A binder for this site on a bacterial HTH arsR-type domain-containing protein must cover a chemically mixed surface. Small polar side chains and histidines line a helical face, nonpolar patches lie beside it, and charged groups, mostly basic, mark the edges. Burying such a surface means displacing water while still giving its polar groups partners.

Target sequence: MQLEEVAKALKELGHPTRLFIFKHLVKAGEQGLPVGDLQKQLGIPASTLSHHISALVSVGLVKQNRESRTLMCVSQYEILEAIIEFLREECCVNSKK

Starting minibinder: GNEEEEEGGYVVRTRPLPDRWVEGVLSHNGRELVRIRAEIPPDDDDEEALKNPEYLINFIPNLFALHYDKIAERYPDVDFDEVKFVYIVQQ

Predicted starting complex, target first:
Amino acid sequence: MQLEEVAKALKELGHPTRLFIFKHLVKAGEQGLPVGDLQKQLGIPASTLSHHISALVSVGLVKQNRESRTLMCVSQYEILEAIIEFLREECCVNSKK
Amino acid sequence: GNEEEEEGGYVVRTRPLPDRWVEGVLSHNGRELVRIRAEIPPDDDDEEALKNPEYLINFIPNLFALHYDKIAERYPDVDFDEVKFVYIVQQ
């Protein structure tokens, strides 16, 4: 990932509600959660939840799949790993022994 | 003007809307089923995200999904795999 992409993703995660959503989806794993289940867990208005999920989707941290009347939300583990690797890579290369 | 793009069950159109408002129409076979107009919350929103067309494409389906039980009760015979979203974005 490039610096700009990582910065945008981290900026969106820097909101308490979006971080909470992302952590719930990480706990759910590859199966994800229906958007309705997220609303029940958070107890927030539909437009508020929709805004936060859409922000996470816009930076690639979440993907959604519509299955008839169900909209599934899935955290993107590969994107999470790429962000972590960006932050870790070249650790200490300029350090003296 | 009106821009129409039909892909993956959605159509995008433009017309004047109040700032931070979005409008979406759920349709089936050209028939309007439900129209939702909502204000994007004035919370810690990223202005850049609000200008991203992918934001709008996801915001409206999430709103409909969170109301599907009521919509399905009103239109019990509609196959929700065949519905289309019409997105109305700010000009």
């Amino acid at each position: 990932m490039q610096l700009e992409e990582v910065a945008k993703a981290l900026k969106e995660l820097g909101h308490p509600t979006r971080l909470f959503i992302f952590k719930h989806l990480v706990k759910a794993g590859e199966q994800g959660l229906p958007v309705g289940d997220l609303q029940k867990q958070l107890g927030i208005p539909a437009s508020t939840l929709s805004h936060h999920i859409s922000a996470l989707v816009s930076v690639g941290l979440v993907k959604q799949n519509r299955e008839s009347r169900t909209l599934m939300c899935v955290s993107q583990y590969e994107i999470l790993e790429a962000i972590i690797e960006f932050l870790r890579e070249e650790c200490c290369v300029n350090s003296k022994k | 003007g009106n821009e129409e793009e039909e892909e993956g069950g959605y159509v995008v159109r433009t017309r004047p809307l109040p700032d931070r408002w979005v409008e979406g129409v759920l349709s089936h076979n050209g028939r309007e089923l439900v129209r939702i107009r909502a204000e994007i919350p004035p919370d810690d929103d990223d202005e850049e995200a609000l200008k991203n067309p992918e934001y709008l494409i996801n915001f409206i389906p999430n709103l409909f999904a969170l109301h599907y039980d009521k919509i399905a009760e009103r239109y019990p015979d509609v196959d929700f795999d065949e519905v289309k979203f019409v997105y109305i974005v700010q000009q």

The structures are models, and every statement about binding is a prediction drawn from them rather than a measurement.

The starting binder lays its second helix across target S47, S50, H51 and S54. One binder loop approaches target K11 and E12, and another runs beside target R66, S68 and R69. Each variant is built on and compared with the reference, the best design so far. Replacements are always in the binder, and target residues are identified as such.

## Variant 1: D46Y

D46Y leaves predicted binding essentially unchanged. Loop residue D46 forms a salt bridge with target K11 but also lies near the negative target E12, whereas tyrosine makes no lasting contact. Losing an attraction and a repulsion together may roughly balance. The starting design remains the reference.

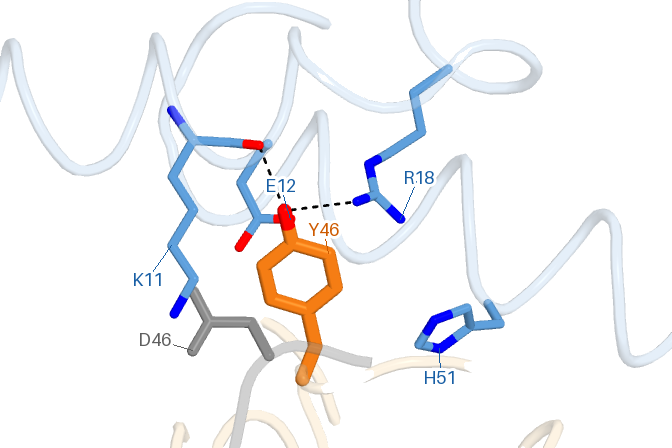
D46Y near target K11, E12, R18 and H51, with the old side chain gray, the new one orange and target residues blue. These views use one predicted model apiece and draw its polar contacts as dashes; the description keeps to bonds found in a majority of the models.

## Variant 2: D44N, Y55K

With D44N and Y55K, the design ranks worse and is dropped. In the reference, loop residue D44 grazes target R18, while Y55 in helix 2 hydrogen-bonds to target H51 and rests against it and target S54. The variant cannot be placed reliably, so its contacts offer no explanation.

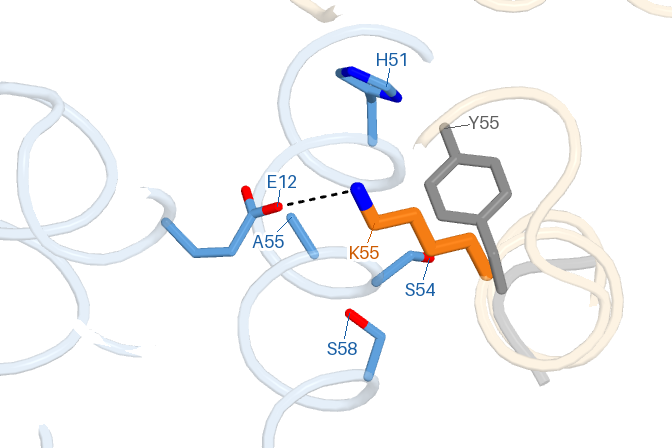
Y55K with target E12, H51, S54, A55 and S58.

## Variant 3: D45E, L66F, D81H

Combining D45E, L66F and D81H makes no appreciable difference to the ranking, and none is kept. Beforehand, D45 has no stable partner, L66 in helix 2 sits against target V35, Q39, A46 and L49, and loop residue D81 hydrogen-bonds to the backbone of target S68. The new pose is uncertain, making this weak evidence that the replacements are tolerated.

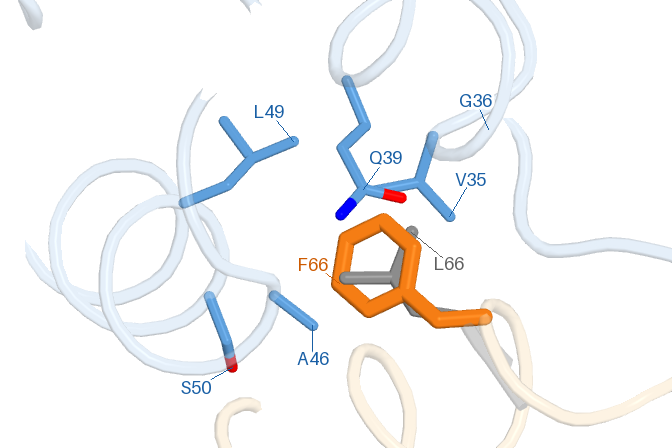
L66F with target V35, Q39, A46 and L49.

## Variant 4: D45S

D45S is about as likely to bind as the reference, by the model. Serine hydrogen-bonds to target E12 and R18, where aspartate had no persistent contact. Such bonds in a loop may do little more than replace bonds to water. The reference stands.

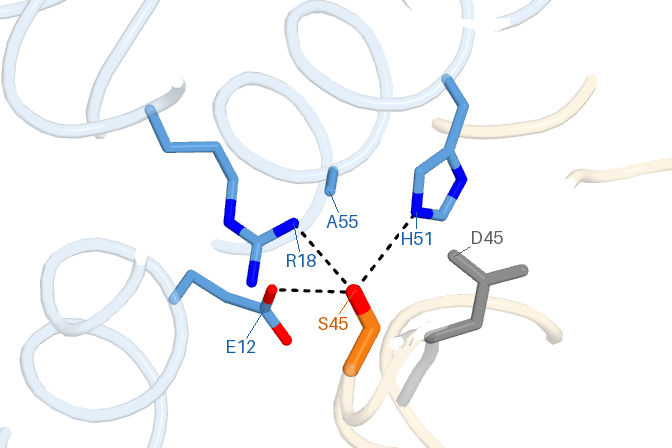
D45S with target E12, R18, H51 and A55.

## Variant 5: L63I

L63I is predicted to strengthen binding and is carried forward. In helix 2, leucine touches target A46, S47 and S50, while isoleucine retains the two serines. Elsewhere, binder F80 settles against target R66. The branch nearer the backbone may fit these small residues better, though the contacts do not establish that.

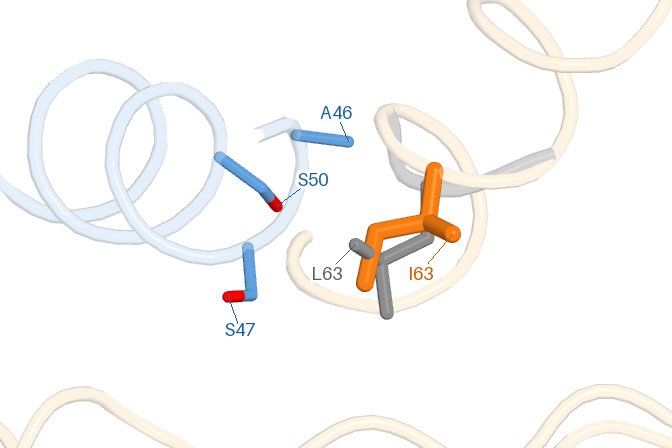
L63I with target A46, S47 and S50.

## Variant 6: Y68M

Y68M ranks better and joins the reference. Both side chains lie against target R69 from helix 2, but flexible methionine may follow the arginine's aliphatic stem more easily than a rigid ring. Binder D69 also gains a salt bridge with target R69, while binder F80 loses side-chain packing with target R66 and R69.

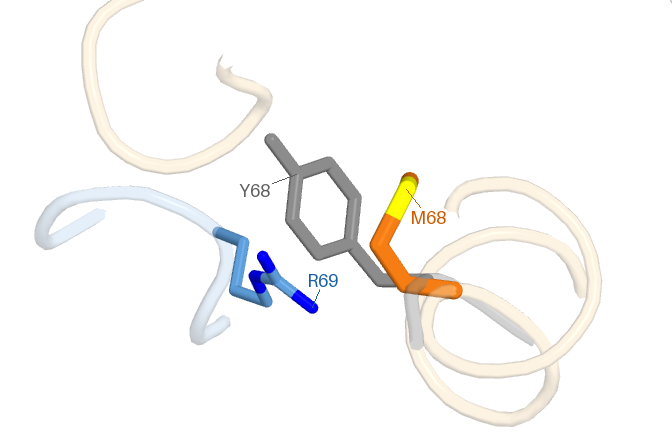
Y68M beside target R69.

## Variant 7: P61E

Predicted binding is stronger with P61E, which is retained. Proline and glutamate both only brush target L71, so direct contact explains little. Glutamate restores a backbone NH in helix 2 and may make the helix more regular. Farther away, binder D43 gains a salt bridge with target R18 and a hydrogen bond to target H51.

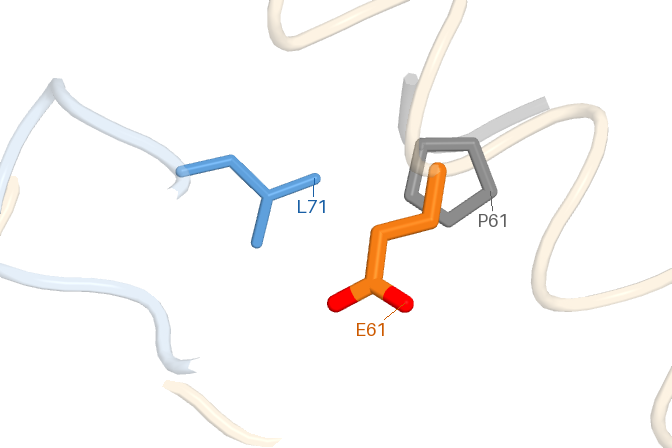
P61E beside target L71.

## Variant 8: L66Y

L66Y ranks far worse and is discarded. Tyrosine still reaches target Q39 and A46 but loses leucine's contacts with the nonpolar target V35 and L49. Its hydroxyl-bearing ring probably suits this patch poorly. Size alone is a doubtful explanation, since variant 3 carried phenylalanine without an evident penalty, albeit in an uncertain pose.

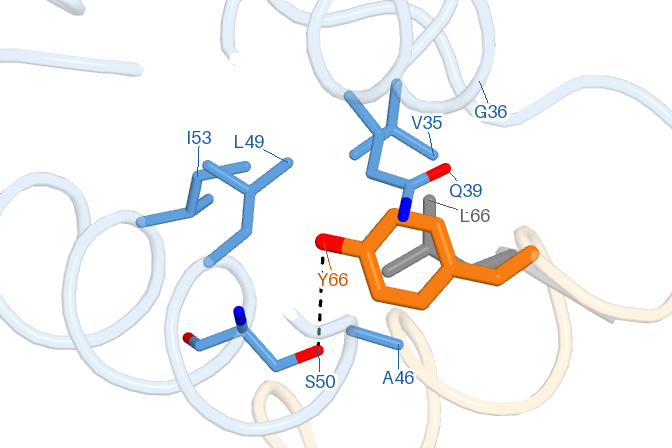
L66Y with target V35, Q39, A46 and L49.

## Variant 9: Y55Q, D81S, Q90P

Together, Y55Q, D81S and Q90P make the design more likely to bind, by the model, and all enter the reference. Position 55 trades its hydrogen bond to target H51 for one to target S54 and now touches target S58, a sensible setting for an amide. Position 81 goes from hydrogen-bonding with target S68 to skimming it, and position 90 stays off the interface. The gain cannot be assigned to any one replacement.

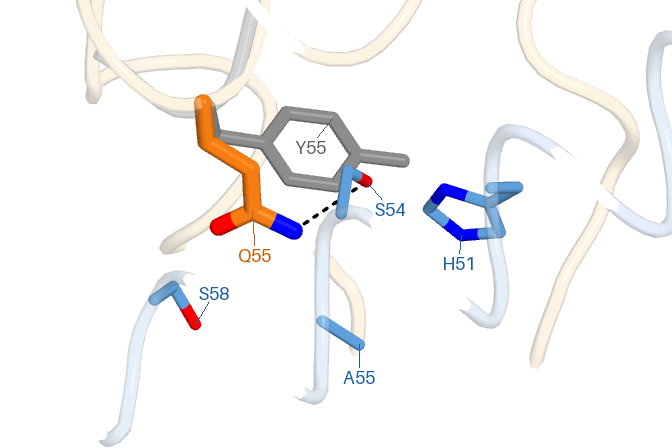
Y55Q with target H51, S54, A55 and S58.

## Variant 10: M68Y

M68Y is predicted to weaken binding sharply, so methionine stays. The restored tyrosine still meets target R69, but binder I63, F80 and F85 lose contact with target A46, R69 and R66, respectively. Read with variant 6, this suggests that the ring is harder for the surrounding interface to accommodate.

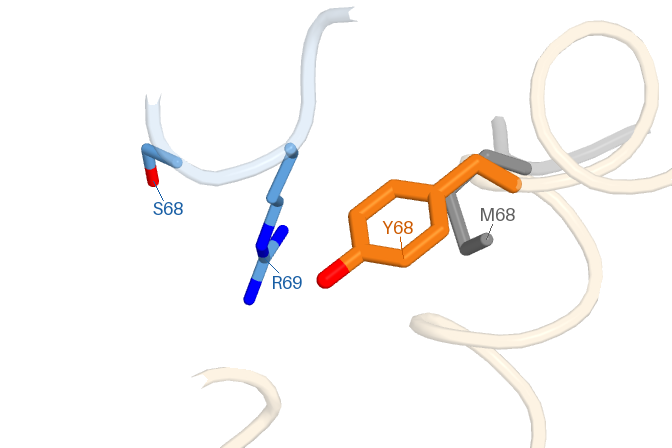
M68Y with target S68 and R69.

## Variant 11: D45N, A65P, F80I

The design bearing D45N, A65P and F80I ranks far worse and is set aside. In the current reference, D45 forms a salt bridge with target K11, A65 touches target L71, and loop residue F80 leans on target R69. No dependable pose emerges for the variant. Proline could distort helix 2 at position 65, but that cause is not isolated.

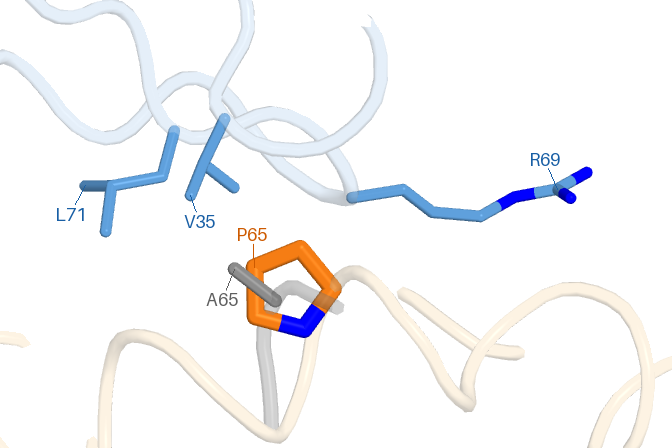
A65P with target V35, R69 and L71.

## Variant 12: D45N

D45N alone has little effect on predicted binding and is not adopted. Asparagine gives up target K11, hydrogen-bonds to target E12 and touches target H51, while neighboring binder D44 engages target K11 and R18. The loop appears able to swap partners, which points to A65P, F80I or the combination as the problem in variant 11.

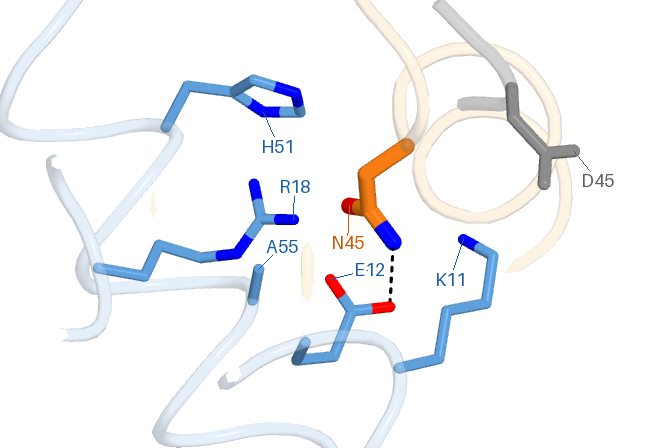
D45N with target K11, E12, R18 and H51, the old binder overlaid on the new pose.

## Variant 13: E7K, A65G, F80Y

E7K, A65G and F80Y together rank level with the reference, which is kept. Position 7 contacts the target in neither form. Glycine reduces alanine's packing against target L71 to light contact with it and target V35, while Y80 keeps target R69 and adds target S68. The changes may be individually mild or may offset one another.

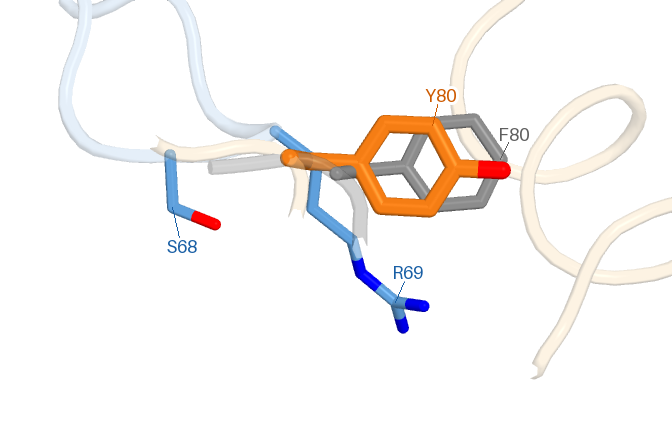
F80Y with target S68 and R69.

## Variant 14: E6L, P18E

With E6L and P18E, predicted binding is stronger, and this design becomes the reference. Neither position 6, in a loop, nor position 18, in the first strand, contacts the target before or after. Binder D43 regains its hydrogen bond to target H51 but also approaches the negative target E12, and binder L66 loses target L49. These mixed shifts do not explain the gain, which may arise indirectly through the binder's fold.

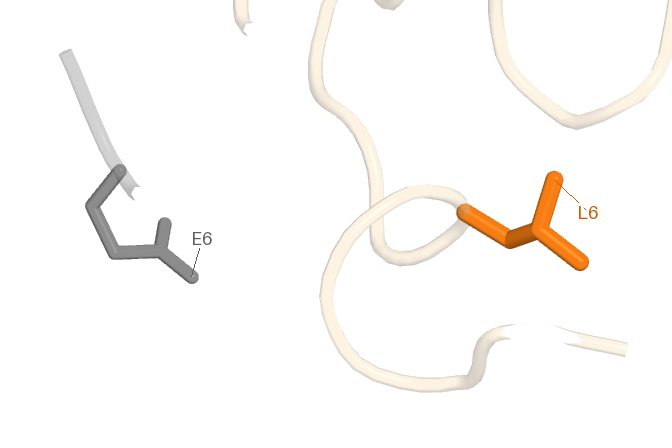
E6L with the old binder overlaid on the new pose and no target residue near enough to show.

## Variant 15: L66A

L66A makes binding far less likely, by the model, and leucine is retained. Leucine spans target V35, Q39 and A46, whereas alanine scarcely reaches the last of these. A methyl group is probably too short to cover the patch. Binder D43 also loses its polar links to target R18 and H51.

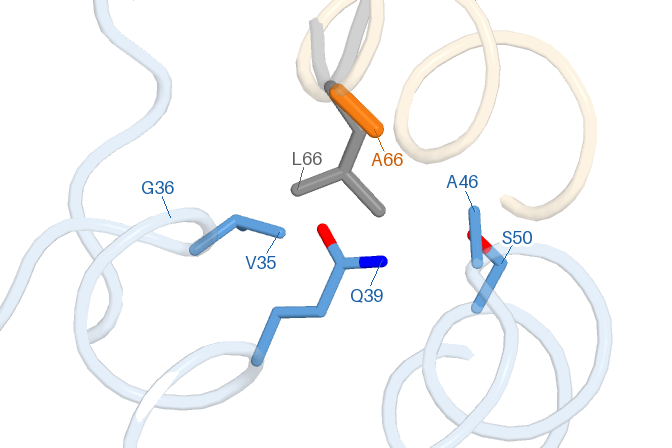
L66A with target V35, Q39 and A46.

## Variant 16: F59R

Predicted binding is much weaker with F59R, which is rejected. From helix 2, phenylalanine covers target S47, S50 and H51, while arginine touches only target S54. Binder I40 and P41 also lose packing against target H51 and T48, respectively. The flat nonpolar ring seems to organize this central region in a way that a flexible cation cannot.

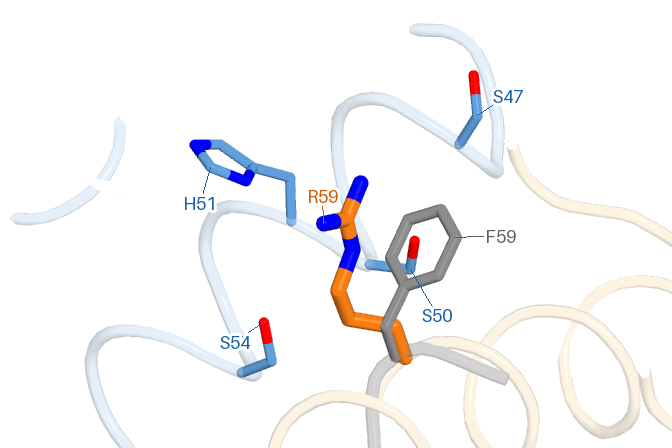
F59R with target S47, S50, H51 and S54.

## Variant 17: D44E, E61R

The pair D44E and E61R ranks worse, leaving the reference in place. Position 44 loses its backbone hydrogen bond to target K11. E61, which by now forms a salt bridge with target R66, gives way to a positive charge beside that arginine, though contact with target L71 survives. Repulsion is a plausible cause, but D44E may contribute.

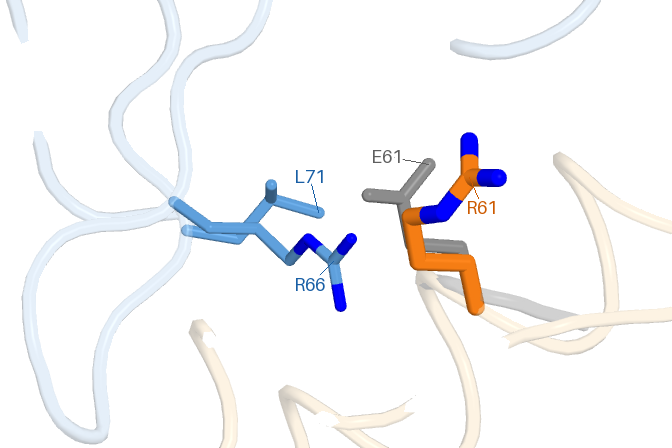
E61R with target R66 and L71.

## Variant 18: L66Y

On the current reference, L66Y is again predicted to weaken binding greatly and is not kept. Tyrosine holds target Q39 and A46 but loses target V35, and binder I63 loses target A46. The repeated loss of the valine contact supports a local mismatch.

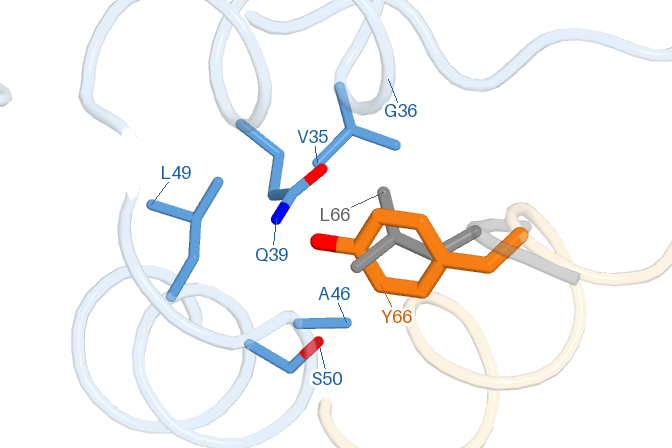
L66Y with target V35, G36, Q39 and A46.

## Variant 19: Q55P

Q55P ranks worse and is not carried forward. Glutamine hydrogen-bonds to target S54 and rests against it and target S58, while proline has only a backbone hydrogen bond to target S54. Lost side-chain reach and constraint on the helix could both matter.

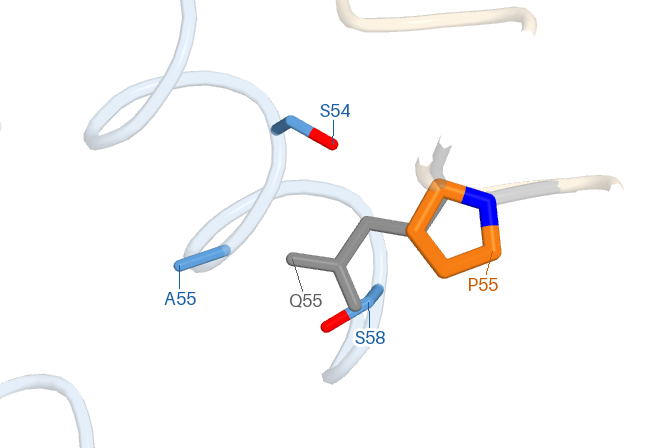
Q55P with target S54, A55 and S58.

## The final design

The best design overall is variant 14, carrying E6L, P18E, Y55Q, P61E, L63I, Y68M, D81S and Q90P. It ranks far better than the start, and its interface is predicted with confidence.

Final sequence: GNEEELEGGYVVRTRPLEDRWVEGVLSHNGRELVRIRAEIPPDDDDEEALKNPEQLINFIENIFALHMDKIAERYPDVDFSEVKFVYIVPQ

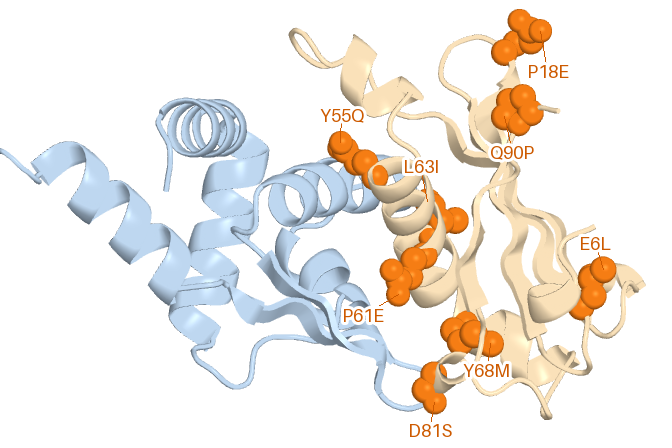
The final complex, with the target pale blue, the binder pale orange and side chains that differ from the start as orange spheres.

## What the target wants

The predictions favor an interface carried by helix 2, with closely fitting nonpolar side chains. The best-supported choices are phenylalanine at binder position 59 over target S47, S50 and H51, isoleucine at 63 beside it, leucine at 66 against target V35, Q39 and A46, and methionine at 68 along target R69.

Polar groups complete the modeled interface. Binder E61 pairs with target R66, and Q55 hydrogen-bonds to target S54, although glutamine's gain over tyrosine is never isolated. Binder N58 and N62 bond to target Q64, and D43 to target R18 and H51, but these positions are untested. The loop around binder F80 adds packing and backbone hydrogen bonds near target R66 to T70, while replacements at 45 and 46 alone make little difference.

The predictions argue against arginine at 59, alanine or tyrosine at 66, tyrosine at 68 and proline at 55 or 61. With less certainty, because they appear only in combinations, they also disfavor lysine at 55, proline at 65 and a positive charge at 61 facing target R66.